# Shaping a nanobody for a YppE family protein

How can a binder cover a greasy patch while also satisfying the charges around it? The target, a YppE family protein from Fervidibacillus, poses this problem at a mostly helical site where aromatic and aliphatic side chains lie among acids and a few bases. Burying nonpolar surface generally pays, but burying a charge without a partner is costly.

Target sequence: MLDPKLLMAETEQIKQYLKRIDTIFEHTKQEQKSPNFYDEVKPFFEEVEERVNRWFERAKGWVELNRPKDLYSFQLEAVKDQLLEISVWAFYPETSYKRFKHYVNSIHYTLEKLLSALA

Starting nanobody (VHH): QVQLVETGGGLVQAGGSLRLSCAASGSTSFGFSMGWFRQAPGKEREFVATIGRGGGSTYYADSVKGRFTISRDNGKNMVYLQMHSLKPEDTAIYYCAAIPGEGSIRGDNALYWGQGTQVTVSS

Folding the sequences together gives this model.
């Protein structure tokens, strides 16, 4: 259940979602418009939600069992919550660029810490 | 999956008060803006109030300003709508919703909807 190779692969998948979300946001800022909420925003959110919830349960379990240095389950929960928030915020030109990038950087940092701990 | 369950609806006389509650489950943290919407018979669902993730940013429909107060308790995953000075026009099914953001209210756009609770205000 807590196979580190599986969790590493899942964590890399979350990083790919983060990159995709960041790309969406850059496009949103360039175009200055939002797509249809039910056709595009909500389905994307649901896709991210399924993946990040599954990842979180496994990552939380691993961290609570193995107690890696300077990495705690509350940080993993922050990744889950923040990724879900920016998966929606990315589609709105009203979203603060500085605030959005802060979340991207924070999420990336924690994901890299987890990958290092699993290595 | 987030589930939203409204409680606190009922029958109340005009001028009375009622407090609606919305319990969110299925997540350990709920970081979205929350809102209340309502739908009277034969009408479209309409915005009532929203509250931001941190609880400080609130917005109200003009028809309820000064009478309704939205609040949240993130430790309990609860959102509340305190209603005072109720009017027959407030009669509706009230829905709790998780919405995209504080300033992005767009009709009935919501990530999750509750099943609704009936509020009936008699003359």
């Amino acid at each position: 259940m807590l196979d580190p190779k599986l969790l590493m692969a899942e964590t890399e998948q979350i990083k790919q979602y983060l990159k995709r979300i960041d790309t969406i946001f850059e496009h949103t800022k360039q175009e200055q418009k939002s797509p249809n909420f039910y056709d595009e925003v909500k389905p994307f959110f649901e896709e991210v939600e399924e993946r990040v919830n599954r990842w979180f349960e496994r990552a939380k379990g691993w961290v609570e069992l193995n107690r890696p240095k300077d990495l705690y389950s509350f940080q993993l929960e922050a990744v889950k919550d923040q990724l879900l928030e920016i998966s929606v915020w990315a589609f709105y030109p009203e979203t603060s660029y500085k605030r959005f990038k802060h979340y991207v950087n924070s999420i990336h940092y924690t994901l890299e810490k987890l990958l290092s701990a699993l290595a | 999956q987030v589930q939203l369950v409204e409680t606190g609806g009922g029958l109340v006389q005009a001028g009375g008060s009622l407090r609606l509650s919305c319990a969110a489950s299925g997540s350990t943290s709920f970081g979205f803006s929350m809102g209340w919407f309502r739908q009277a018979p034969g009408k479209e669902r309409e915005f009532v109030a929203t509250i931001g993730r941190g609880g400080g940013s609130t917005y109200y429909a003009d028809s309820v300003k000064g009478r309704f107060t939205i609040s949240r308790d993130n430790g309990k995953n609860m959102v509340y709508l305190q209603m005072h000075s109720l009017k027959p026009e407030d009669t509706a099914i009230y829905y709790c919703a998780a919405i995209p953001g504080e300033g992005s209210i767009r009709g009935d756009n919501a990530l999750y909807w509750g099943q609704g609770t009936q509020v009936t205000v008699s003359s």

All structures and binding outcomes here are predictions, with no laboratory measurements behind them. Numbering runs sequentially along each chain, not by an antibody scheme. Each variant is built from and compared with the baseline, the best design so far. CDR1, CDR2 and CDR3 are the binder's recognition loops.

## 1. S29M+G31K

Q: What happens when two small CDR1 residues grow into methionine and lysine?

A: The pair is predicted to be severely damaging. Binder Ser29 and Gly31 only graze target Asp81 and Glu85, respectively. The variant has no reliable pose, so its contacts are unknown, but long side chains may not fit here.

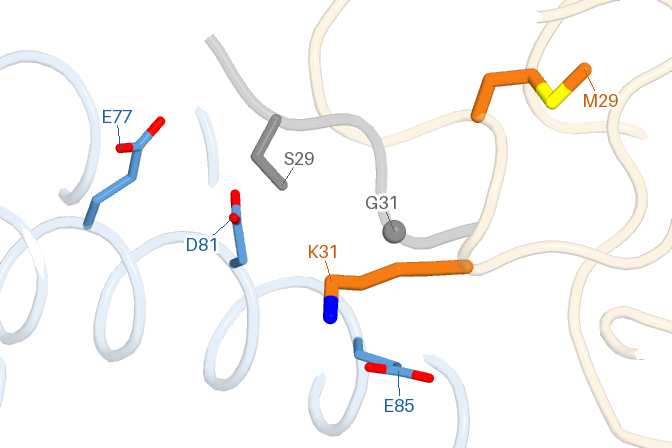
G31K and S29M near target Glu77, Asp81 and Glu85, with old side chains gray, new ones orange and target residues blue. In every panel, a dashed line is a polar contact in that particular model; the text counts only contacts that most of the models share.

## 2. S29N+P100W+R106N

Q: How does a CDR3 tryptophan fare alongside new asparagines in CDR1 and CDR3?

A: This is predicted to be damaging. In the baseline, binder Pro100 rests against target Phe37 and Tyr92, and binder Arg106 forms a salt bridge with target Glu94. Losing either could matter, but three swaps and an uncertain pose leave the cause open.

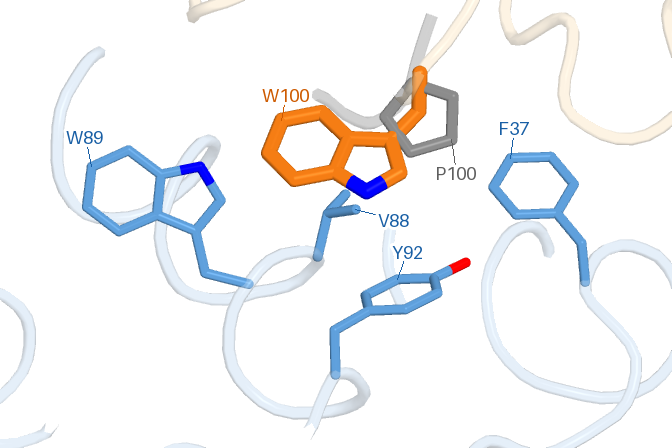
P100W beside target Phe37, Val88, Trp89 and Tyr92.

## 3. F32Y+R106Y+A110Y

Q: What do three tyrosines do, one in CDR1 and two in CDR3?

A: They are predicted to be highly damaging together, and no dependable pose emerges. Binder Phe32 originally nestles among target Phe45, Leu84, Glu85 and Val88. A hydroxyl might be costly in that largely nonpolar setting, although the other swaps could share the blame.

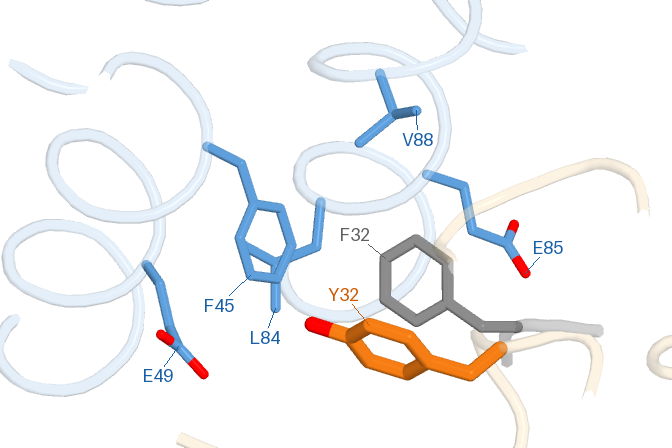
F32Y laid onto the baseline pose, with target Phe45, Glu49, Leu84, Glu85 and Val88.

## 4. S29D+N109A+L111I

Q: Suppose CDR1 gains an acid while CDR3 takes alanine and isoleucine?

A: The prediction is strongly damaging. Binder Asn109 and Leu111 both contact target Phe37, and the leucine also reaches target Phe45 and Val88. The new contacts are unresolved. Isoleucine's different branching may fit poorly, or the aspartate may repel target Asp81.

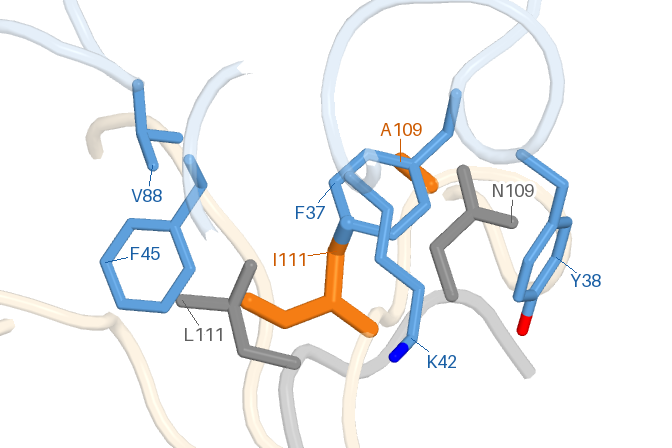
L111I and N109A with target Phe37, Tyr38, Lys42, Phe45 and Val88.

## 5. T28I+P100T+D108S

Q: What follows from isoleucine in CDR1 and two small hydroxyl side chains in CDR3?

A: These swaps are predicted to be damaging. Binder Thr28 only brushes target Glu77 and Lys80, while binder Asp108 has a backbone hydrogen bond with target Tyr38. Replacing the rigid Pro100 may loosen CDR3, though there is no trustworthy pose to confirm it.

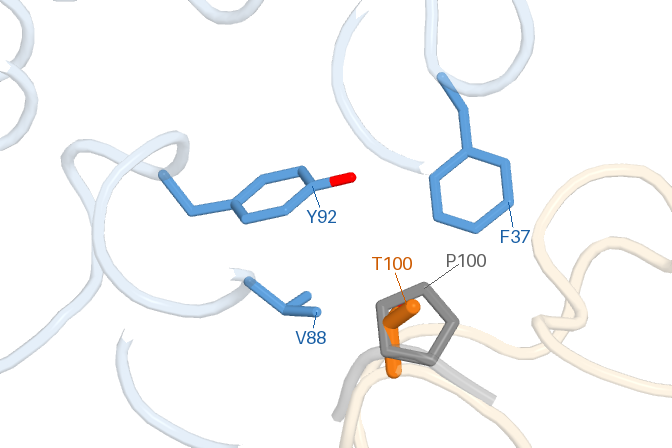
P100T near target Phe37, Val88 and Tyr92.

## 6. R53S+D108L+L111R

Q: What if CDR2 loses an arginine, while CDR3 loses an acid and gains an arginine?

A: A damaging effect is predicted, with no clear placement on the target. Serine cannot keep the salt bridge from binder Arg53 to target Glu85. Binder Arg111 also puts a charge where leucine meets nonpolar surface, another plausible cost.

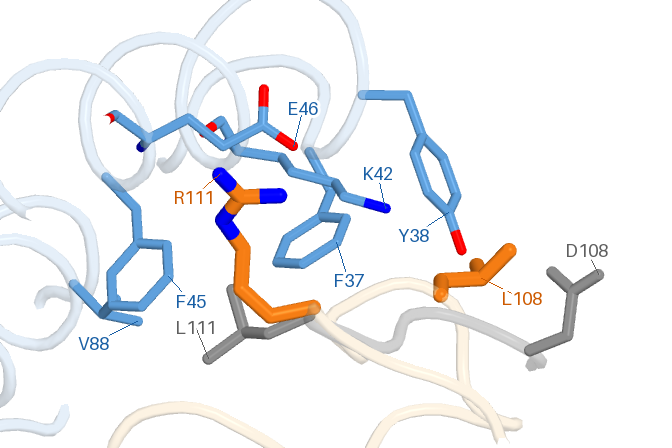
L111R and D108L laid onto the baseline pose, near target Phe37, Tyr38, Lys42, Phe45 and Val88.

## 7. T28I+R53N

Q: How does the CDR1 isoleucine behave when paired with asparagine in CDR2?

A: The combination is predicted to be damaging, and its pose is uncertain. Binder Arg53 again gives up its pairing with target Glu85. That loss may contribute, but neither swap is tested alone.

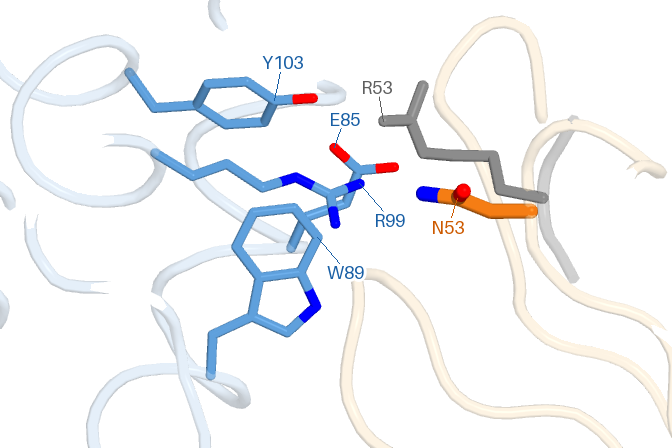
R53N laid onto the baseline pose, with target Glu85, Trp89, Arg99 and Tyr103.

## 8. R106Y

Q: What does trading this CDR3 arginine for tyrosine do by itself?

A: It is predicted to be advantageous and enters the baseline. The salt bridge to target Glu94 becomes a hydrogen bond, and the new ring lies against target Tyr92. Tyrosine seems to suit an acid and an aromatic neighbor at once. Variant 3's trouble therefore probably involves its other swaps.

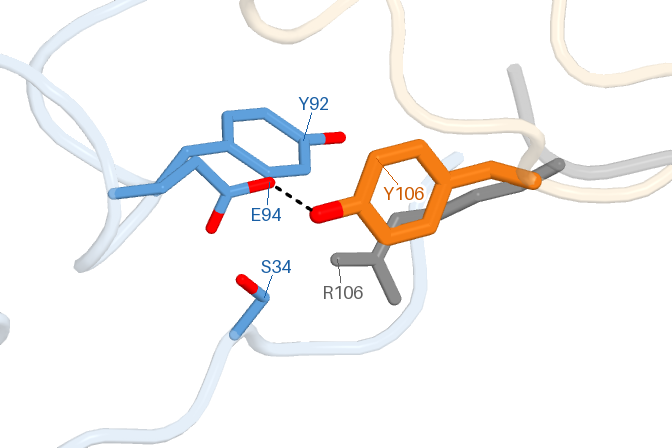
R106Y with target Ser34, Tyr92 and Glu94.

## 9. F32I+L111W

Q: What comes of removing a ring from CDR1 and adding a large one to CDR3?

A: The exchange is predicted to be severely damaging, leaving no credible pose. Binder Phe32 and Leu111 both press on target Phe45 and Val88 in the baseline. Since the replacements are also hydrophobic, shape probably matters at one or both positions.

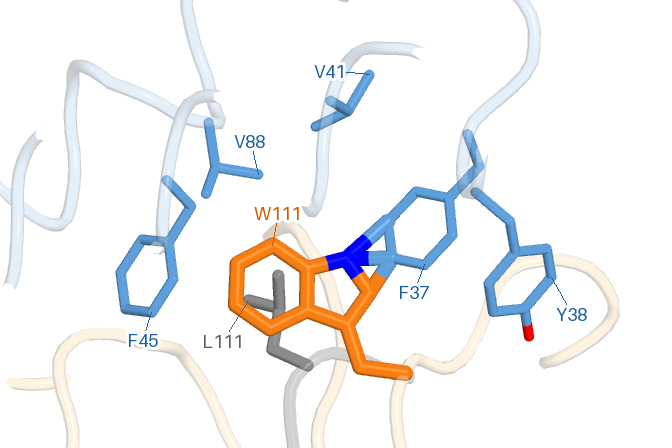
L111W among target Phe37, Tyr38, Val41, Phe45 and Val88.

## 10. M34A

Q: How does the design respond when a CDR1 methionine shrinks to alanine?

A: This single swap is predicted to be very damaging. Contacts do not explain it: binder Met34 has no consistent target partner, and the variant cannot be placed reliably. The methionine may support the loop from within the nanobody.

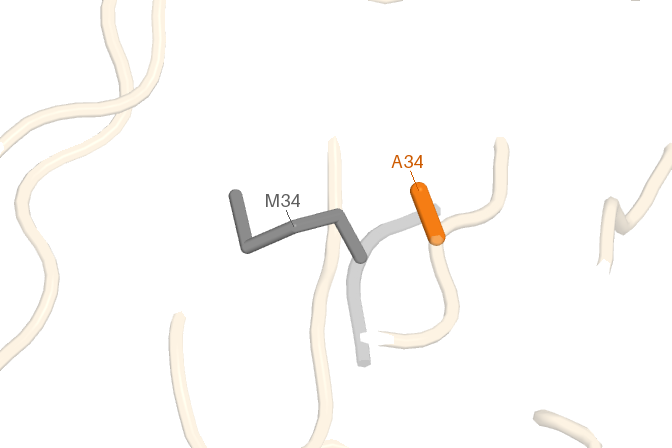
M34A, with no target residue close enough to draw.

## 11. G101N+G103R

Q: What happens when two CDR3 glycines acquire polar side chains?

A: Together they are predicted to be advantageous, and both carry forward. Binder Gly101 only skims target Tyr92, whereas Asn101 hydrogen-bonds to target Glu94. Binder Arg103 just reaches that acid, where glycine has no lasting contact. These gains, or a stiffer loop, may outweigh two losses: binder Tyr106's packing with target Tyr92, and binder Ala110's backbone hydrogen bond with target Tyr38.

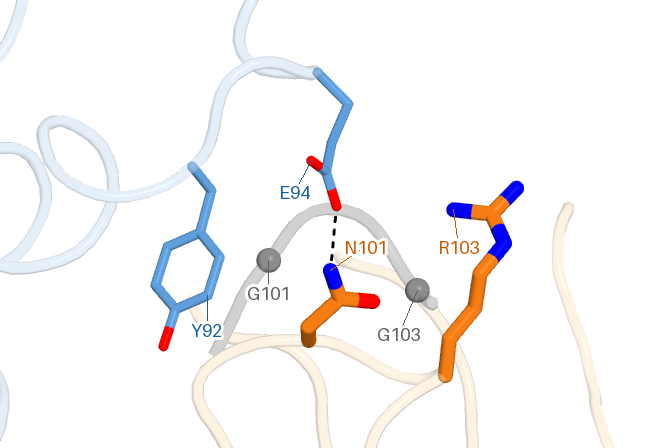
G101N and G103R near target Tyr92 and Glu94.

## 12. P100Y+A110F

Q: What do two more aromatic rings do in CDR3?

A: They are predicted to be strongly damaging. Unlike proline, binder Tyr100 reaches target Val41, Val88 and Phe91 and hydrogen-bonds to target Ser34 and the Phe91 backbone, but it leaves target Tyr92. Binder Phe110 loses alanine's backbone hydrogen bond with target Lys42. Elsewhere, binder Phe32 and Asp108 lose contacts with target Val88 and Tyr38, respectively. The added bulk may buy local contacts at the expense of overall fit.

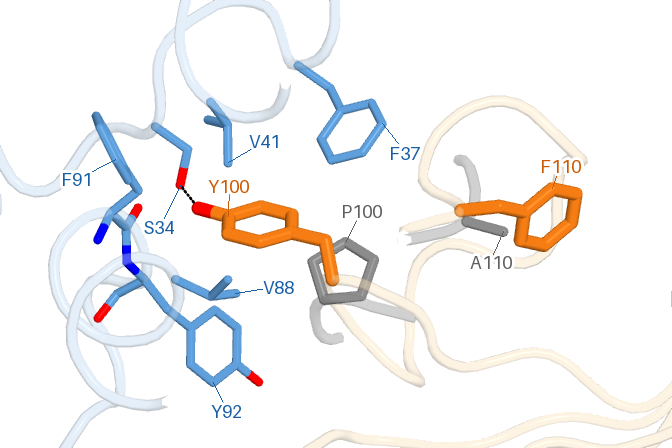
P100Y and A110F with target Ser34, Phe37, Val41, Val88, Phe91 and Tyr92.

## 13. N109E

Q: What changes if this CDR3 amide becomes a longer acid?

A: The swap is predicted to be tolerated, making little difference, and is not kept. Binder Glu109 retains asparagine's packing against target Phe37 but lacks its backbone hydrogen bond with target Tyr38, suggesting some latitude here.

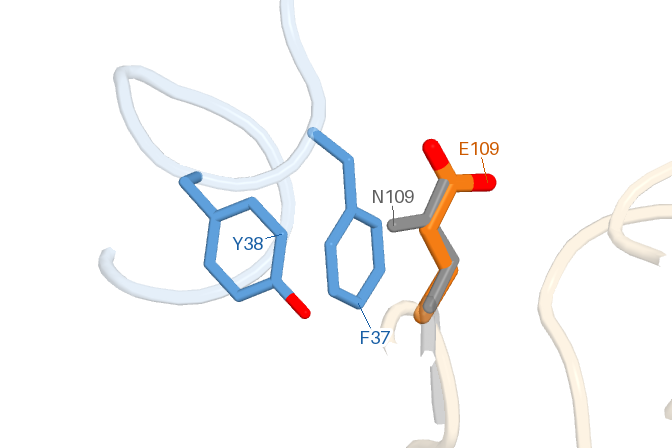
N109E beside target Phe37 and Tyr38.

## 14. S27D

Q: How does an acid fare in place of a CDR1 serine?

A: It is predicted to be highly damaging. Binder Ser27 hydrogen-bonds to target Asp81 in the baseline. Aspartate cannot normally donate that bond and would bring like charges together, a likely explanation even without a settled pose.

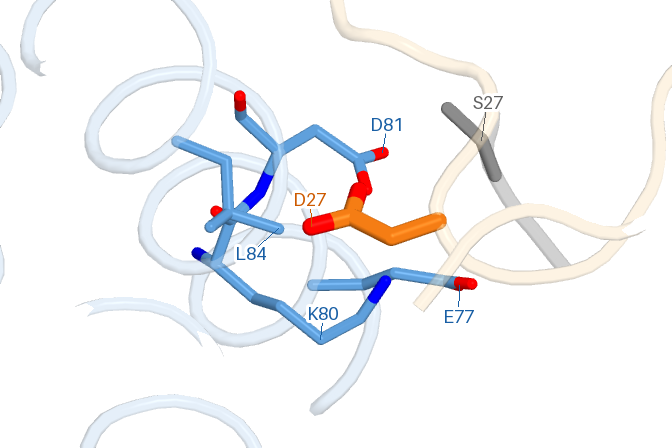
S27D laid onto the baseline pose, with target Glu77, Lys80, Asp81 and Leu84.

## 15. Y112Q

Q: What results when glutamine replaces the tyrosine ending CDR3?

A: The predicted effect is severely damaging. Binder Tyr112 leans on target Phe45 and Glu49 and hydrogen-bonds to the latter. Glutamine's placement is uncertain, but since it can also form hydrogen bonds, the ring's surface and reach are probably what is missed.

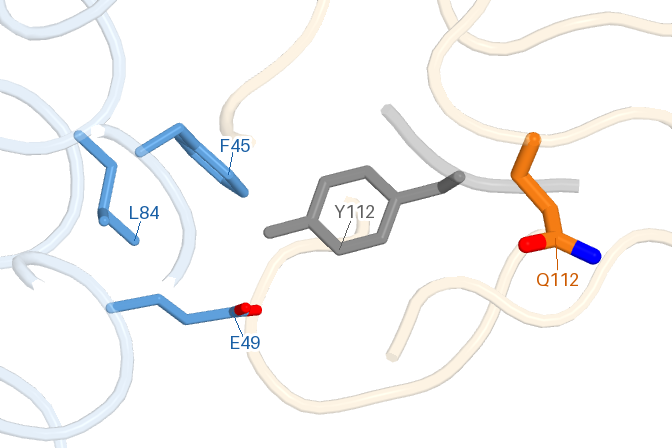
Y112Q near target Phe45, Glu49 and Leu84.

## 16. F30K+N109F+A110D

Q: What about lysine in CDR1, with phenylalanine and aspartate in CDR3?

A: This set is predicted to be very damaging and yields no convincing pose. Binder Phe30 hardly meets target Glu85, while binder Asn109 and Ala110 have backbone hydrogen bonds with target Tyr38 and Lys42. Larger side chains might disturb that close approach, but no swap can be singled out.

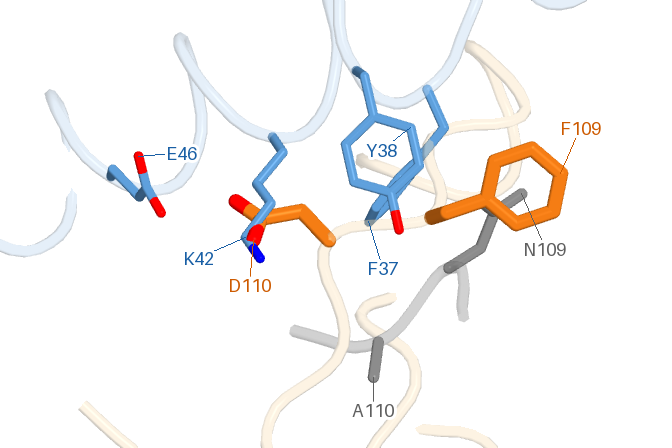
N109F and A110D laid onto the baseline pose, with target Phe37, Tyr38, Lys42 and Glu46.

## 17. G54D+I105R+N109E

Q: How do three new charges across CDR2 and CDR3 play out?

A: The trio is predicted to be advantageous and joins the baseline. Binder Asp54 forms a salt bridge with target Arg99, where glycine has no regular partner. Binder Glu109 keeps asparagine's contacts and adds packing against target Tyr38, while binder position 105 has no steady contact before or after. Because N109E alone is neutral, the salt bridge is a plausible but unproven source of the gain.

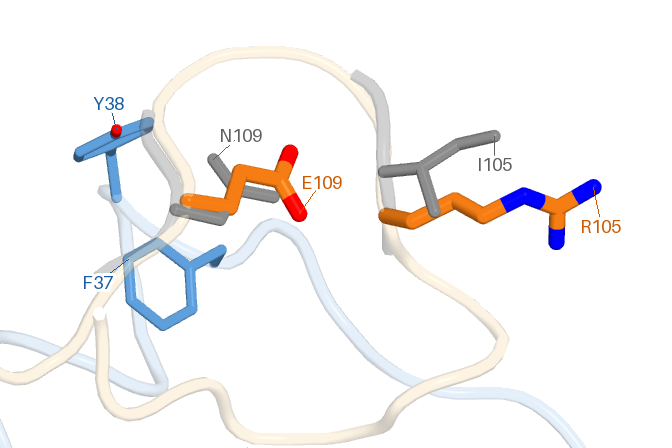
N109E and I105R, with target Phe37 and Tyr38.

## 18. S33G+E102P

Q: What is the effect of glycine in CDR1 and proline in CDR3?

A: They are predicted to be damaging, so the baseline stands. Neither binder position consistently touches the target before or after, so contacts offer no explanation. Altered backbone flexibility may be responsible.

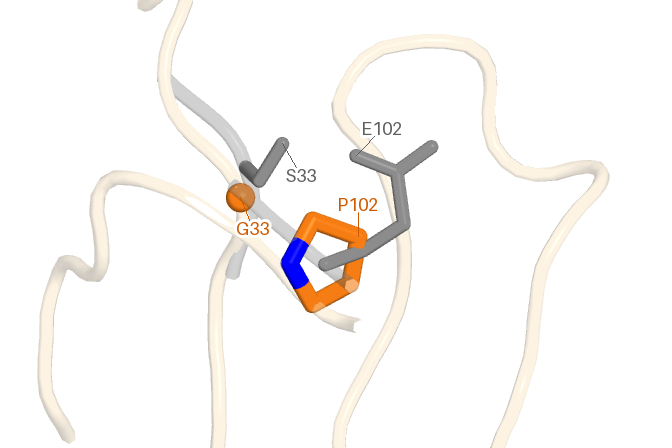
S33G and E102P, with no target residue close enough to draw.

## What the predictions favor

The best design is variant 17, carrying G54D+G101N+G103R+I105R+R106Y+N109E. It is predicted to be far better than the start, with moderate confidence in its modelled interface.

Final sequence: QVQLVETGGGLVQAGGSLRLSCAASGSTSFGFSMGWFRQAPGKEREFVATIGRDGGSTYYADSVKGRFTISRDNGKNMVYLQMHSLKPEDTAIYYCAAIPNERSRYGDEALYWGQGTQVTVSS

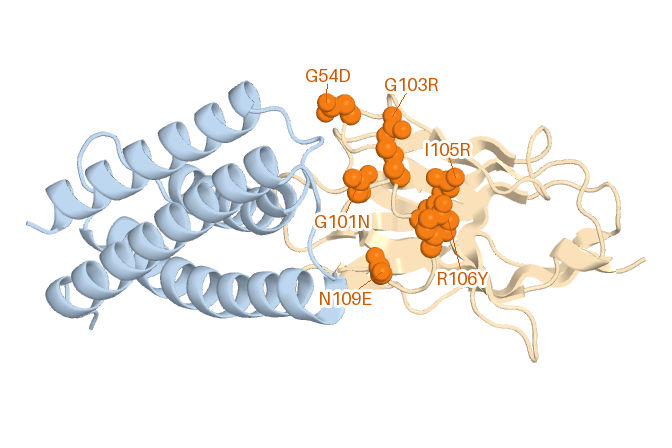
The final complex, with the target pale blue, the binder pale orange and side chains that differ from the start as orange spheres.

The predictions favor a closely fitted nonpolar center. Binder Phe32 and Leu111 cover target Phe45 and Val88, while compact binder Pro100 meets target Phe37 and Tyr92. Binder Tyr112 supplies a ring for target Phe45 and a hydrogen bond for target Glu49. Binder residues 108 to 110 add backbone hydrogen bonds with target Tyr38 and Lys42.

Around that center, they favor matched polar partners: small hydroxyl side chains at binder positions 27 to 29 for target Asp81 and Glu85, and probably an acid at binder position 54 for target Arg99. Binder Tyr106 and the Asn101 and Arg103 pair are favored near target Tyr92 and Glu94, although only Asn101 keeps a clear contact in the final model.

The predictions argue against an acid facing target Asp81, extra bulk in the center, and trimming binder Met34 or Tyr112. Because binder positions 32, 100 and 111 change only in combinations, their individual preferences remain inferences.